The starting design is a 63-residue minibinder whose two helices lie against a TrmB N-terminal domain-containing transcription regulator from Candidatus Thorarchaeota.

Target: MSENANLFTKGFENPSDLLCCAFGLRSTEIDTYFALVSGPKTVKQIATLIGRDRSTVQRVIQKLVKKGLIEGEERAFDRGGTYNVYSAISPDEVREEILARLERWYEETRRFLLDPWPEPPG

Starting design: SSKRERIIRAAKRLMRREVREFRRMLRRDGMSPEEIEKMARKAKKFLGPFYAKMAEEIFEELQ

Backbone model:
């Protein structure tokens, strides 16, 4: 990992700021991700844990799935019907993805700034 | 020097482009304009010093 990617991440005070800026997440969405790190949960369990209604939790879950931060698994009730259980992608894997993005971004930015610049029209 | 000033301006343009892309992402996610600006200000706070440092390093490299 490049030294400059480490300097960039060093400016963040906590993991929440990093997730906010890397994935565009609100605090509720970040809280939901970390609640799922402790173990798989249903929508109902998440709603109880973060103190929000089911519709809010569903929107949060859809965003986190789209961003690749959680996965859903369908399970069946003993009496029929189905429900979903959600699990977080590990914080180590998320950290690795963020660092890889920062390295690519740093290399591209450096390359752009090093390329010769046209003179202003005179 | 005028070379230093030009590199700094270029780095600022690149930073503004990154912030615009960040705003687009937040808009696609359905955030309100007020919340987008709040998050964009946070992103600029972390990106600004980084781009300033890169611009200085590039200027020194070209000397």

Every structure and binding outcome here is a computer prediction, not a measurement.

At one end of the interface, binder L14, F50, Y51, M54 and I58 rest on the target helix running from W105 to L114. In the middle, binder F22, L26 and M39 cover target C20, C21 and G24. Near the binder's loop, D29 pairs with target K63 and K67. Salt bridges also join binder K42 to target D17 and binder E61 to target R110.

Each design is made from the best one so far, the parent, and compared with it. All mutations are in the binder.

In the loop, binder M31 leans on target R26. Does predicted binding rise after M31→Y?

Prediction: Yes, it rises. The tyrosine keeps target R26, reaches E29 and K63, and hydrogen-bonds to E29 and the backbone of G24. A ring tipped with a hydroxyl probably suits this polar patch because it can both pack and hydrogen-bond. This design becomes the parent.

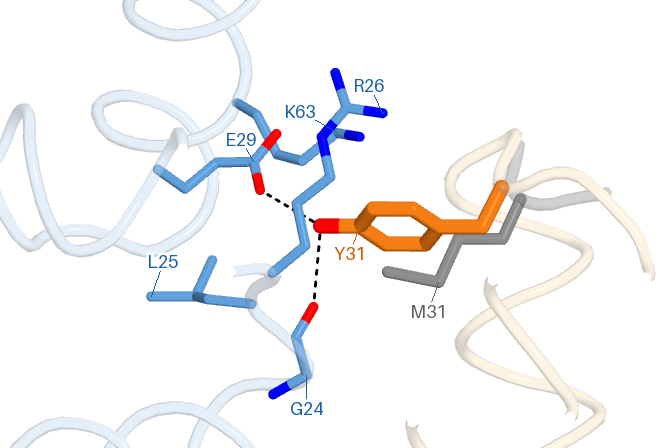
M31→Y, with the old side chain in gray, the new one in orange, and target G24, L25, R26, E29 and K63 in blue. Throughout, dashed lines are the polar contacts of just the one model drawn; the description keeps to bonds found in a majority of the models.

Binder K38, on the second helix, has no lasting contact with the target. Is K38→E a gain, a loss or neutral for modelled binding?

Prediction: Neutral. The glutamate forms a salt bridge with target R26, while other contacts slip, including binder D29's backbone hydrogen bond with target K63. The changes may cancel, or an exposed ion pair may be worth little in water. The parent stays.

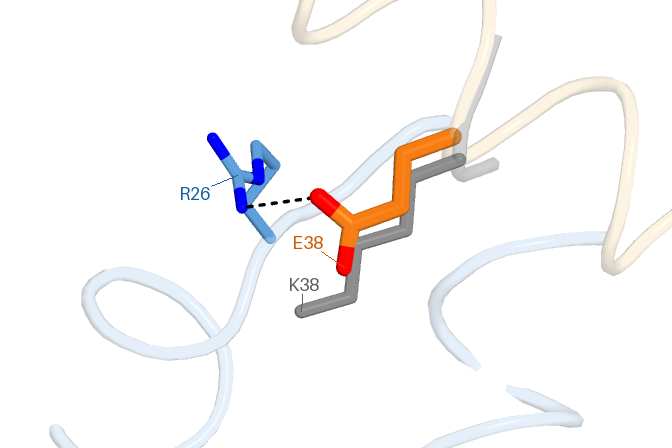
K38→E beside target R26.

In the parent, binder F50 touches target F8, W105 and Y106, and binder M54 touches target Y106, T109 and R110. Is the design with F50→L and M54→L expected to be a stronger binder?

Prediction: Yes, stronger. Binder L50 keeps only target W105, while binder L54 settles against target W105, Y106, T109 and L113. Compact leucines may fit this largely hydrophobic face better, though neither mutation can be credited alone. Both are carried forward.

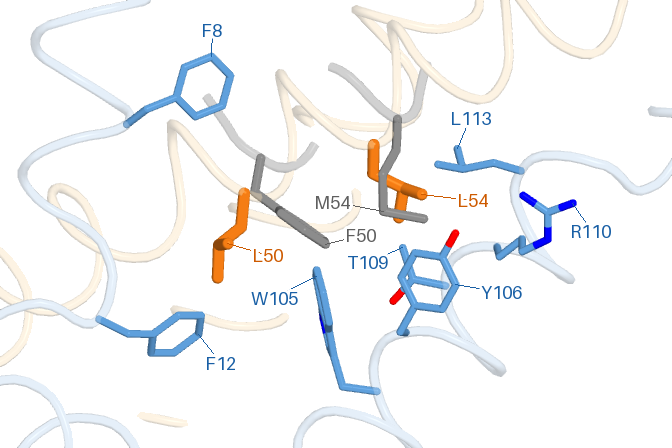
F50→L and M54→L with target residues including F8, W105, Y106, T109 and L113.

Binder K45 has no regular partner on the target. Does computed binding rise after K45→R?

Prediction: No, it stays flat. The arginine only brushes target D17, so trading one positive side chain for another seems to change little. The lysine remains.

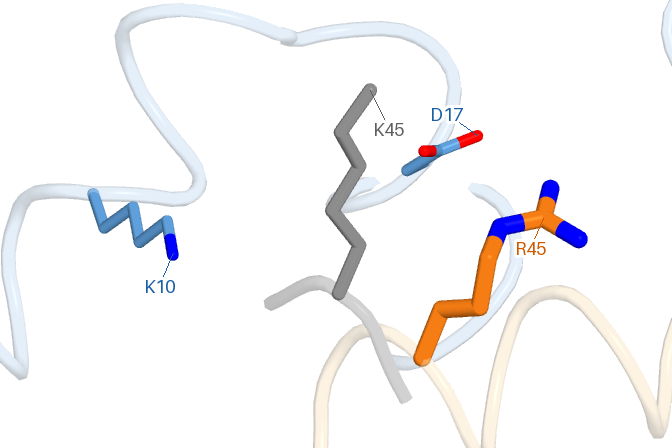
K45→R with target K10 and D17.

Binder M39 nestles among target C20, G24, L25 and R26. Does M39→L count as a predicted gain, a loss or neutral?

Prediction: Loss. Leucine loses target G24 and only grazes the others. Both side chains are hydrophobic, so shape is the likely issue: the longer, unbranched methionine can reach where leucine cannot. M39 stays.

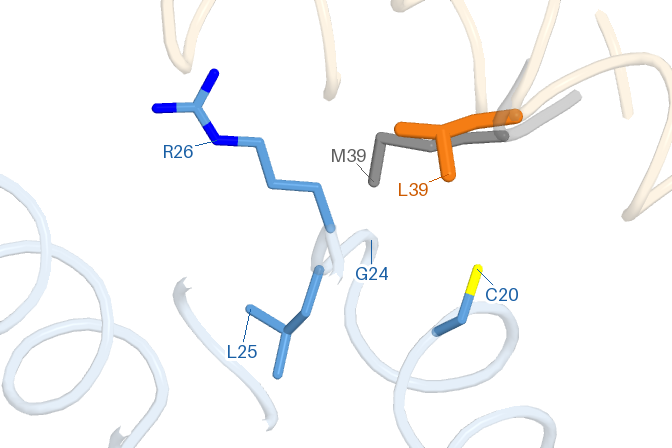
M39→L with target C20, G24, L25 and R26.

Binder D29 has a salt bridge with target K67 and a backbone hydrogen bond with target K63. Does D29→Q make a stronger binder in the model?

Prediction: No, a weaker one. The glutamine makes only glancing contact with target G24, K63 and K67, and neighbouring binder Y31 loses some packing. This lysine-rich patch appears to prefer a negative charge, and the aspartate is retained.

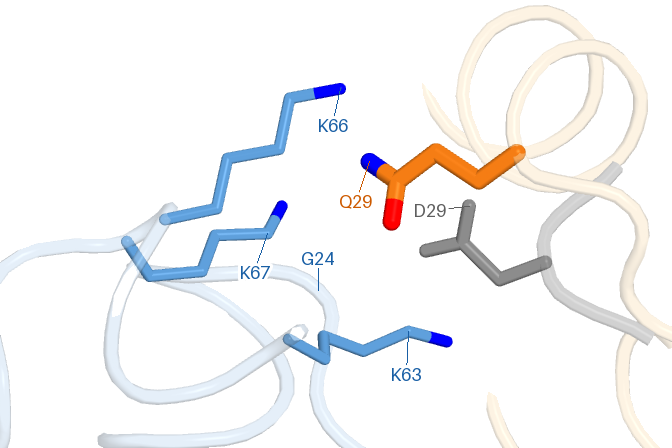
D29→Q with target G24, K63, K66 and K67.

Binder M25 skims target F23, G24 and K67. Is binding predicted to rise after M25→I?

Prediction: No, it stays level. The isoleucine keeps just a light touch on target K67. The methionine's faint contacts probably contribute little, and the parent is unchanged.

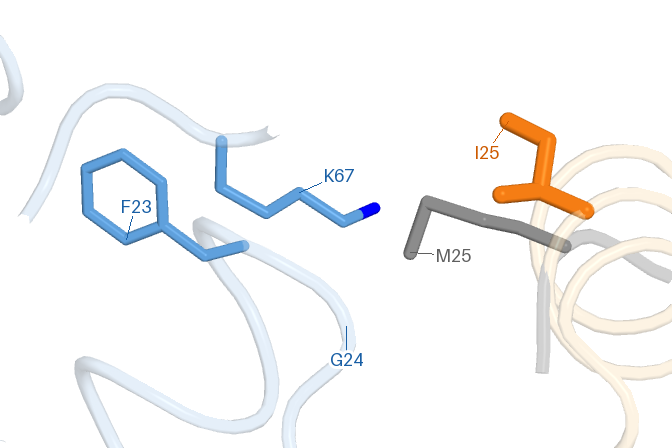
M25→I with target F23, G24 and K67.

Binder A10 sits against target W117. Is A10→G a gain, a loss or neutral for computed binding?

Prediction: Neutral. Glycine gives up the tryptophan and scarcely meets target L113, which suggests that the alanine's methyl group carries little of the interface. The mutation is not kept.

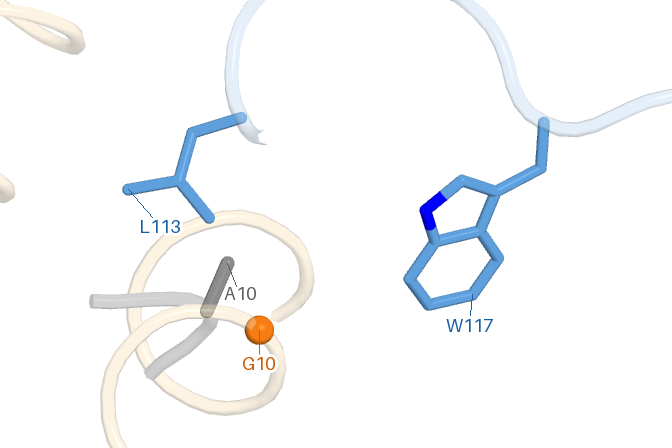
A10→G with target L113 and W117.

Binder F22 covers target C21 and G24, and binder L50 rests on target W105. Is the design with F22→V and L50→K a stronger predicted binder?

Prediction: No, it is far weaker. The model cannot place it reliably on the target, so there are no new contacts to read. Valine may leave a gap where the ring was, and lysine may bring charge into a hydrophobic contact. Either or both could be responsible, and both are dropped.

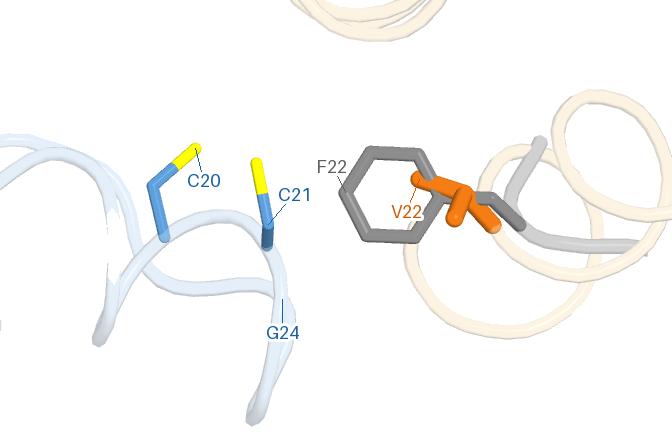
F22→V, laid onto the parent's pose, with target C20, C21 and G24.

Binder M25 lightly touches target F23, G24 and K67, while binder Y31 lies against target R26 and hydrogen-bonds to G24, E29 and K63. Does modelled binding rise after M25→L and Y31→W?

Prediction: No, it falls sharply, and no dependable binding arrangement emerges. Tryptophan is bulkier than tyrosine and lacks its hydroxyl. Since position 25 tolerates isoleucine, Y31→W is the likelier cause, but this design does not isolate it. The parent stands.

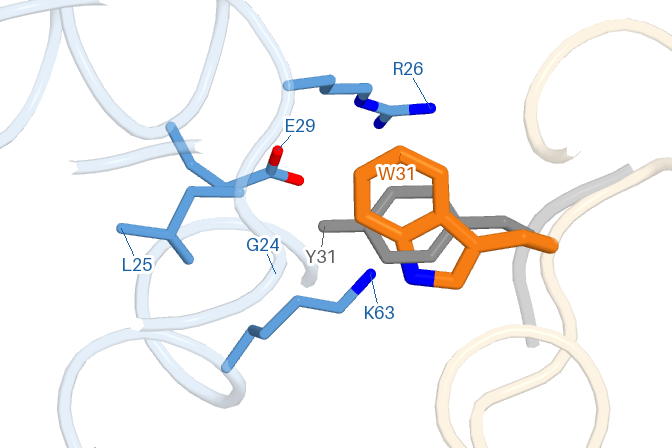
Y31→W, laid onto the parent's pose, with target G24, L25, R26, E29 and K63.

Binder R17 makes no consistent target contact, whereas binder F22 lies on target C21 and G24. Are R17→I and F22→K together a predicted gain, a loss or neutral?

Prediction: A large loss, with the binder's placement left uncertain. Both designs that replace F22 fare badly, hinting that this patch needs a broad hydrophobic side chain, although each carries another mutation. Neither change is kept.

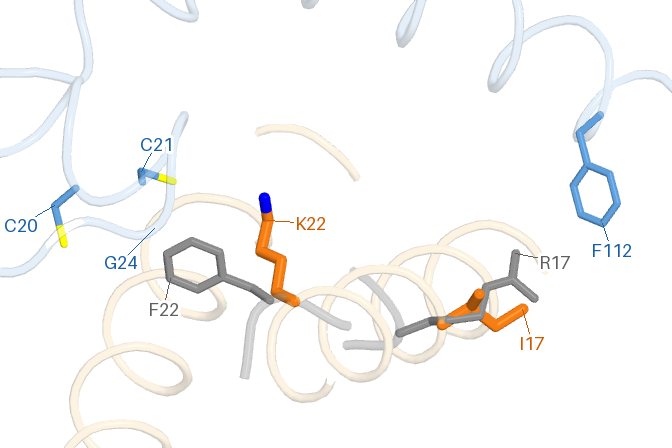
R17→I and F22→K with target C20, C21, G24 and F112.

Binder L14 presses against target F112 and L113, and binder E57 just reaches target Y106. Do L14→N and E57→R give a stronger binder in the model?

Prediction: No, a weaker one. Binder R57 gains a salt bridge with target E3, but binder N14 loses target L113. Putting a polar amide on a greasy surface may cost more than the ion pair returns, though the effects cannot be separated. Both mutations are set aside.

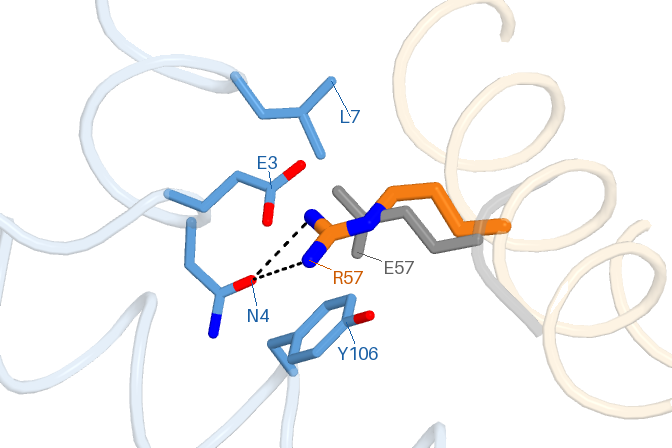
E57→R with target E3, N4, L7 and Y106.

Binder I7 has only a faint contact with target L113. Does predicted binding rise after I7→F?

Prediction: No, it falls. The ring does sit against target L113, but binder L54 loses its hold on that residue, and binder F46 leaves target C21. The extra bulk may disturb packing that already works. I7 stays.

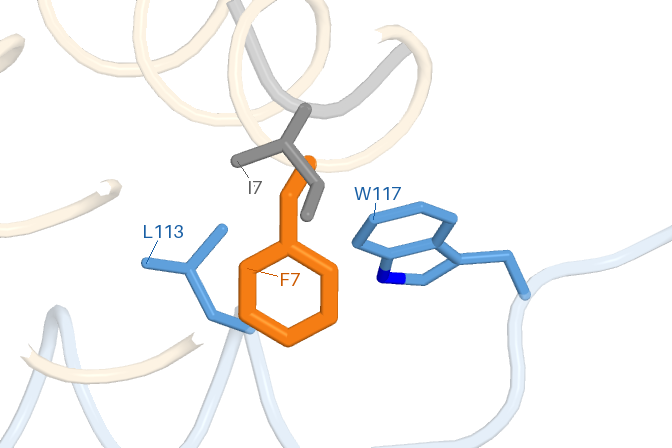
I7→F with target L113 and W117.

Binder P49, within the second helix, touches target L7. Is P49→K a gain, a loss or neutral for predicted binding?

Prediction: A large gain. The lysine has no stable target partner, so its own contacts do not explain the result. Proline lacks a backbone NH and tends to kink helices, and removing it may let this helix seat better.

Elsewhere, binder A11 meets target L113, binder E57 meets target Y106, and binder E18 hydrogen-bonds to target W105. Binder Y51 loses its hydrogen bond to that tryptophan, and binder L62 leaves target L114. This design is the new parent.

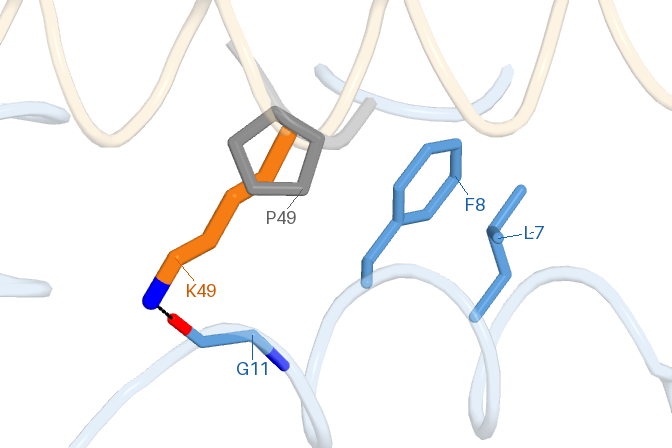
P49→K with target L7, F8 and G11.

Binder E35 forms a salt bridge with target R26. Is the E35→R design expected to bind more strongly?

Prediction: No, far more weakly, and the model finds no convincing way to seat it. Reversing the charge probably turns attraction to target R26 into repulsion, right where binder Y31 and M39 dock. The glutamate is retained.

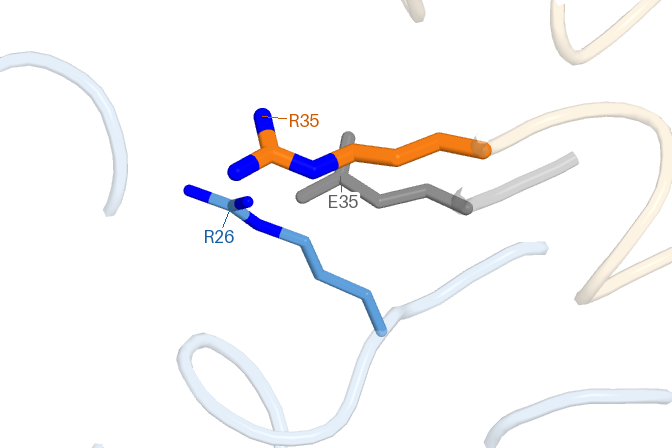
E35→R beside target R26.

Binder E60 stays clear of the target. Does computed binding rise after E60→A?

Prediction: No, it stays flat. The alanine finds no partner either, and helices readily accept both residues, which may explain the indifference. The parent is unchanged.

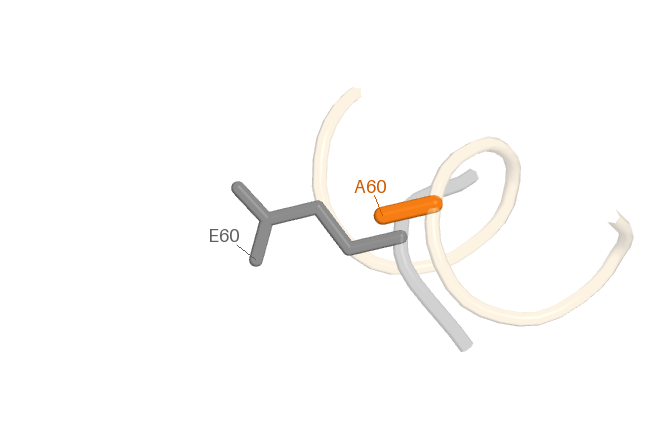
E60→A, with no target residue close enough to draw.

Binder R23 also lies outside the interface. Is R23→K a predicted gain, a loss or neutral?

Prediction: Neutral. Lysine preserves the charge and likewise makes no lasting contact, so the target presumably sees much the same surface. R23 remains.

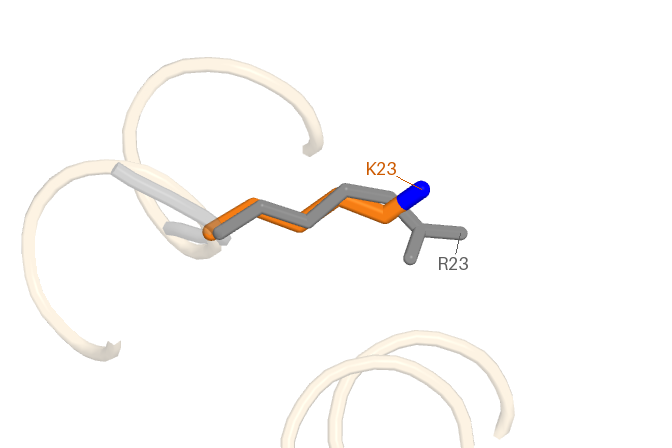
R23→K, with no target residue near enough to show.

Neither binder K3 nor binder K44 holds on to the target. Do K3→R and K44→A make a stronger binder in the model?

Prediction: No, it binds about as well. Binder R3 hydrogen-bonds to the backbone of target L114, while binder A44 makes no regular contact. A bond at the fringe may add little, and neither mutation is kept.

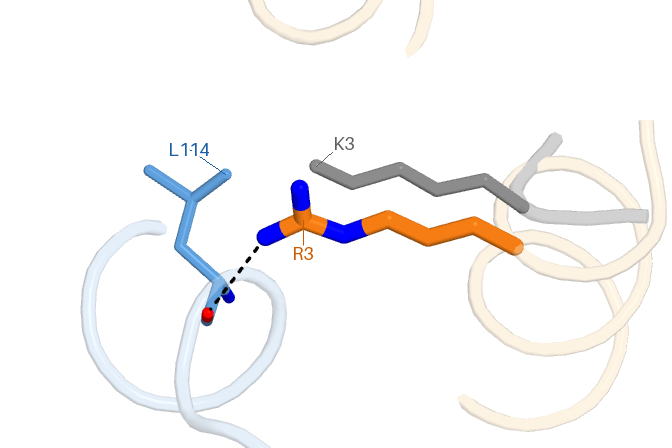
K3→R from the paired mutations, beside target L114.

Binder K3 is still without a target partner in the parent. Does predicted binding rise after K3→R alone?

Prediction: No, it stays level. The hydrogen bond to the target L114 backbone appears again, so it is unlikely that K44→A was hiding a benefit. Water probably competes well for a bond at this edge. The parent stays.

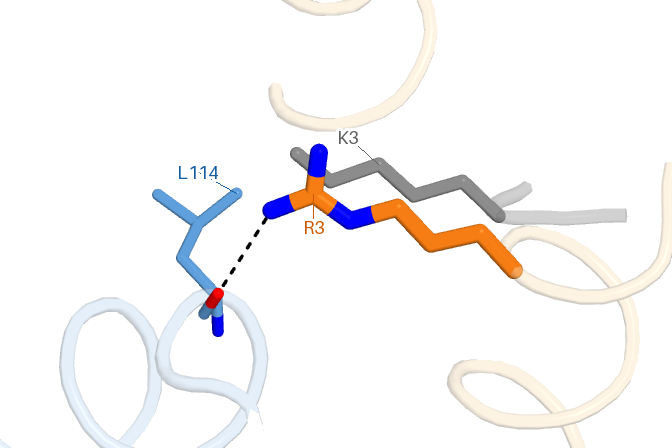
K3→R on its own, beside target L114.

The best design overall carries M31→Y, P49→K, F50→L and M54→L. It is predicted to bind far better than the start, and its interface is modelled with confidence.

Final design: SSKRERIIRAAKRLMRREVREFRRMLRRDGYSPEEIEKMARKAKKFLGKLYAKLAEEIFEELQ

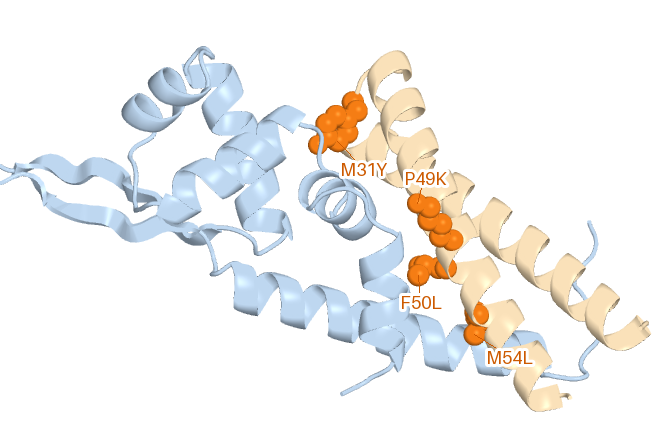
The final complex, with the target in pale blue, the binder in pale orange and the side chains that differ from the start as orange spheres.

So what does this target want? Along the target helix from W105 to L114, the predictions favor a closely fitted hydrophobic face: binder L14, Y51 and I58, with leucines at 50 and 54 as a pair. They also favor lysine over proline at binder position 49, probably for the sake of the helix.

Around target C20 to E29, they favor a tyrosine at binder position 31 that both packs and hydrogen-bonds, a long, flexible methionine at 39 and, less certainly, an aromatic ring at 22. Acidic side chains belong at binder positions 29 and 35, facing target K67 and R26.

The predictions argue against neutralizing binder D29, reversing the charge of E35, shortening M39 to leucine or adding a ring at position 7. Paired mutations also cast doubt on tryptophan at 31 and on polar side chains at 14, 22 and 50. Extra polar contacts at the rim bring no predicted gain by themselves, so the priorities are snug central packing, matched charges near the loop and a helix free of proline.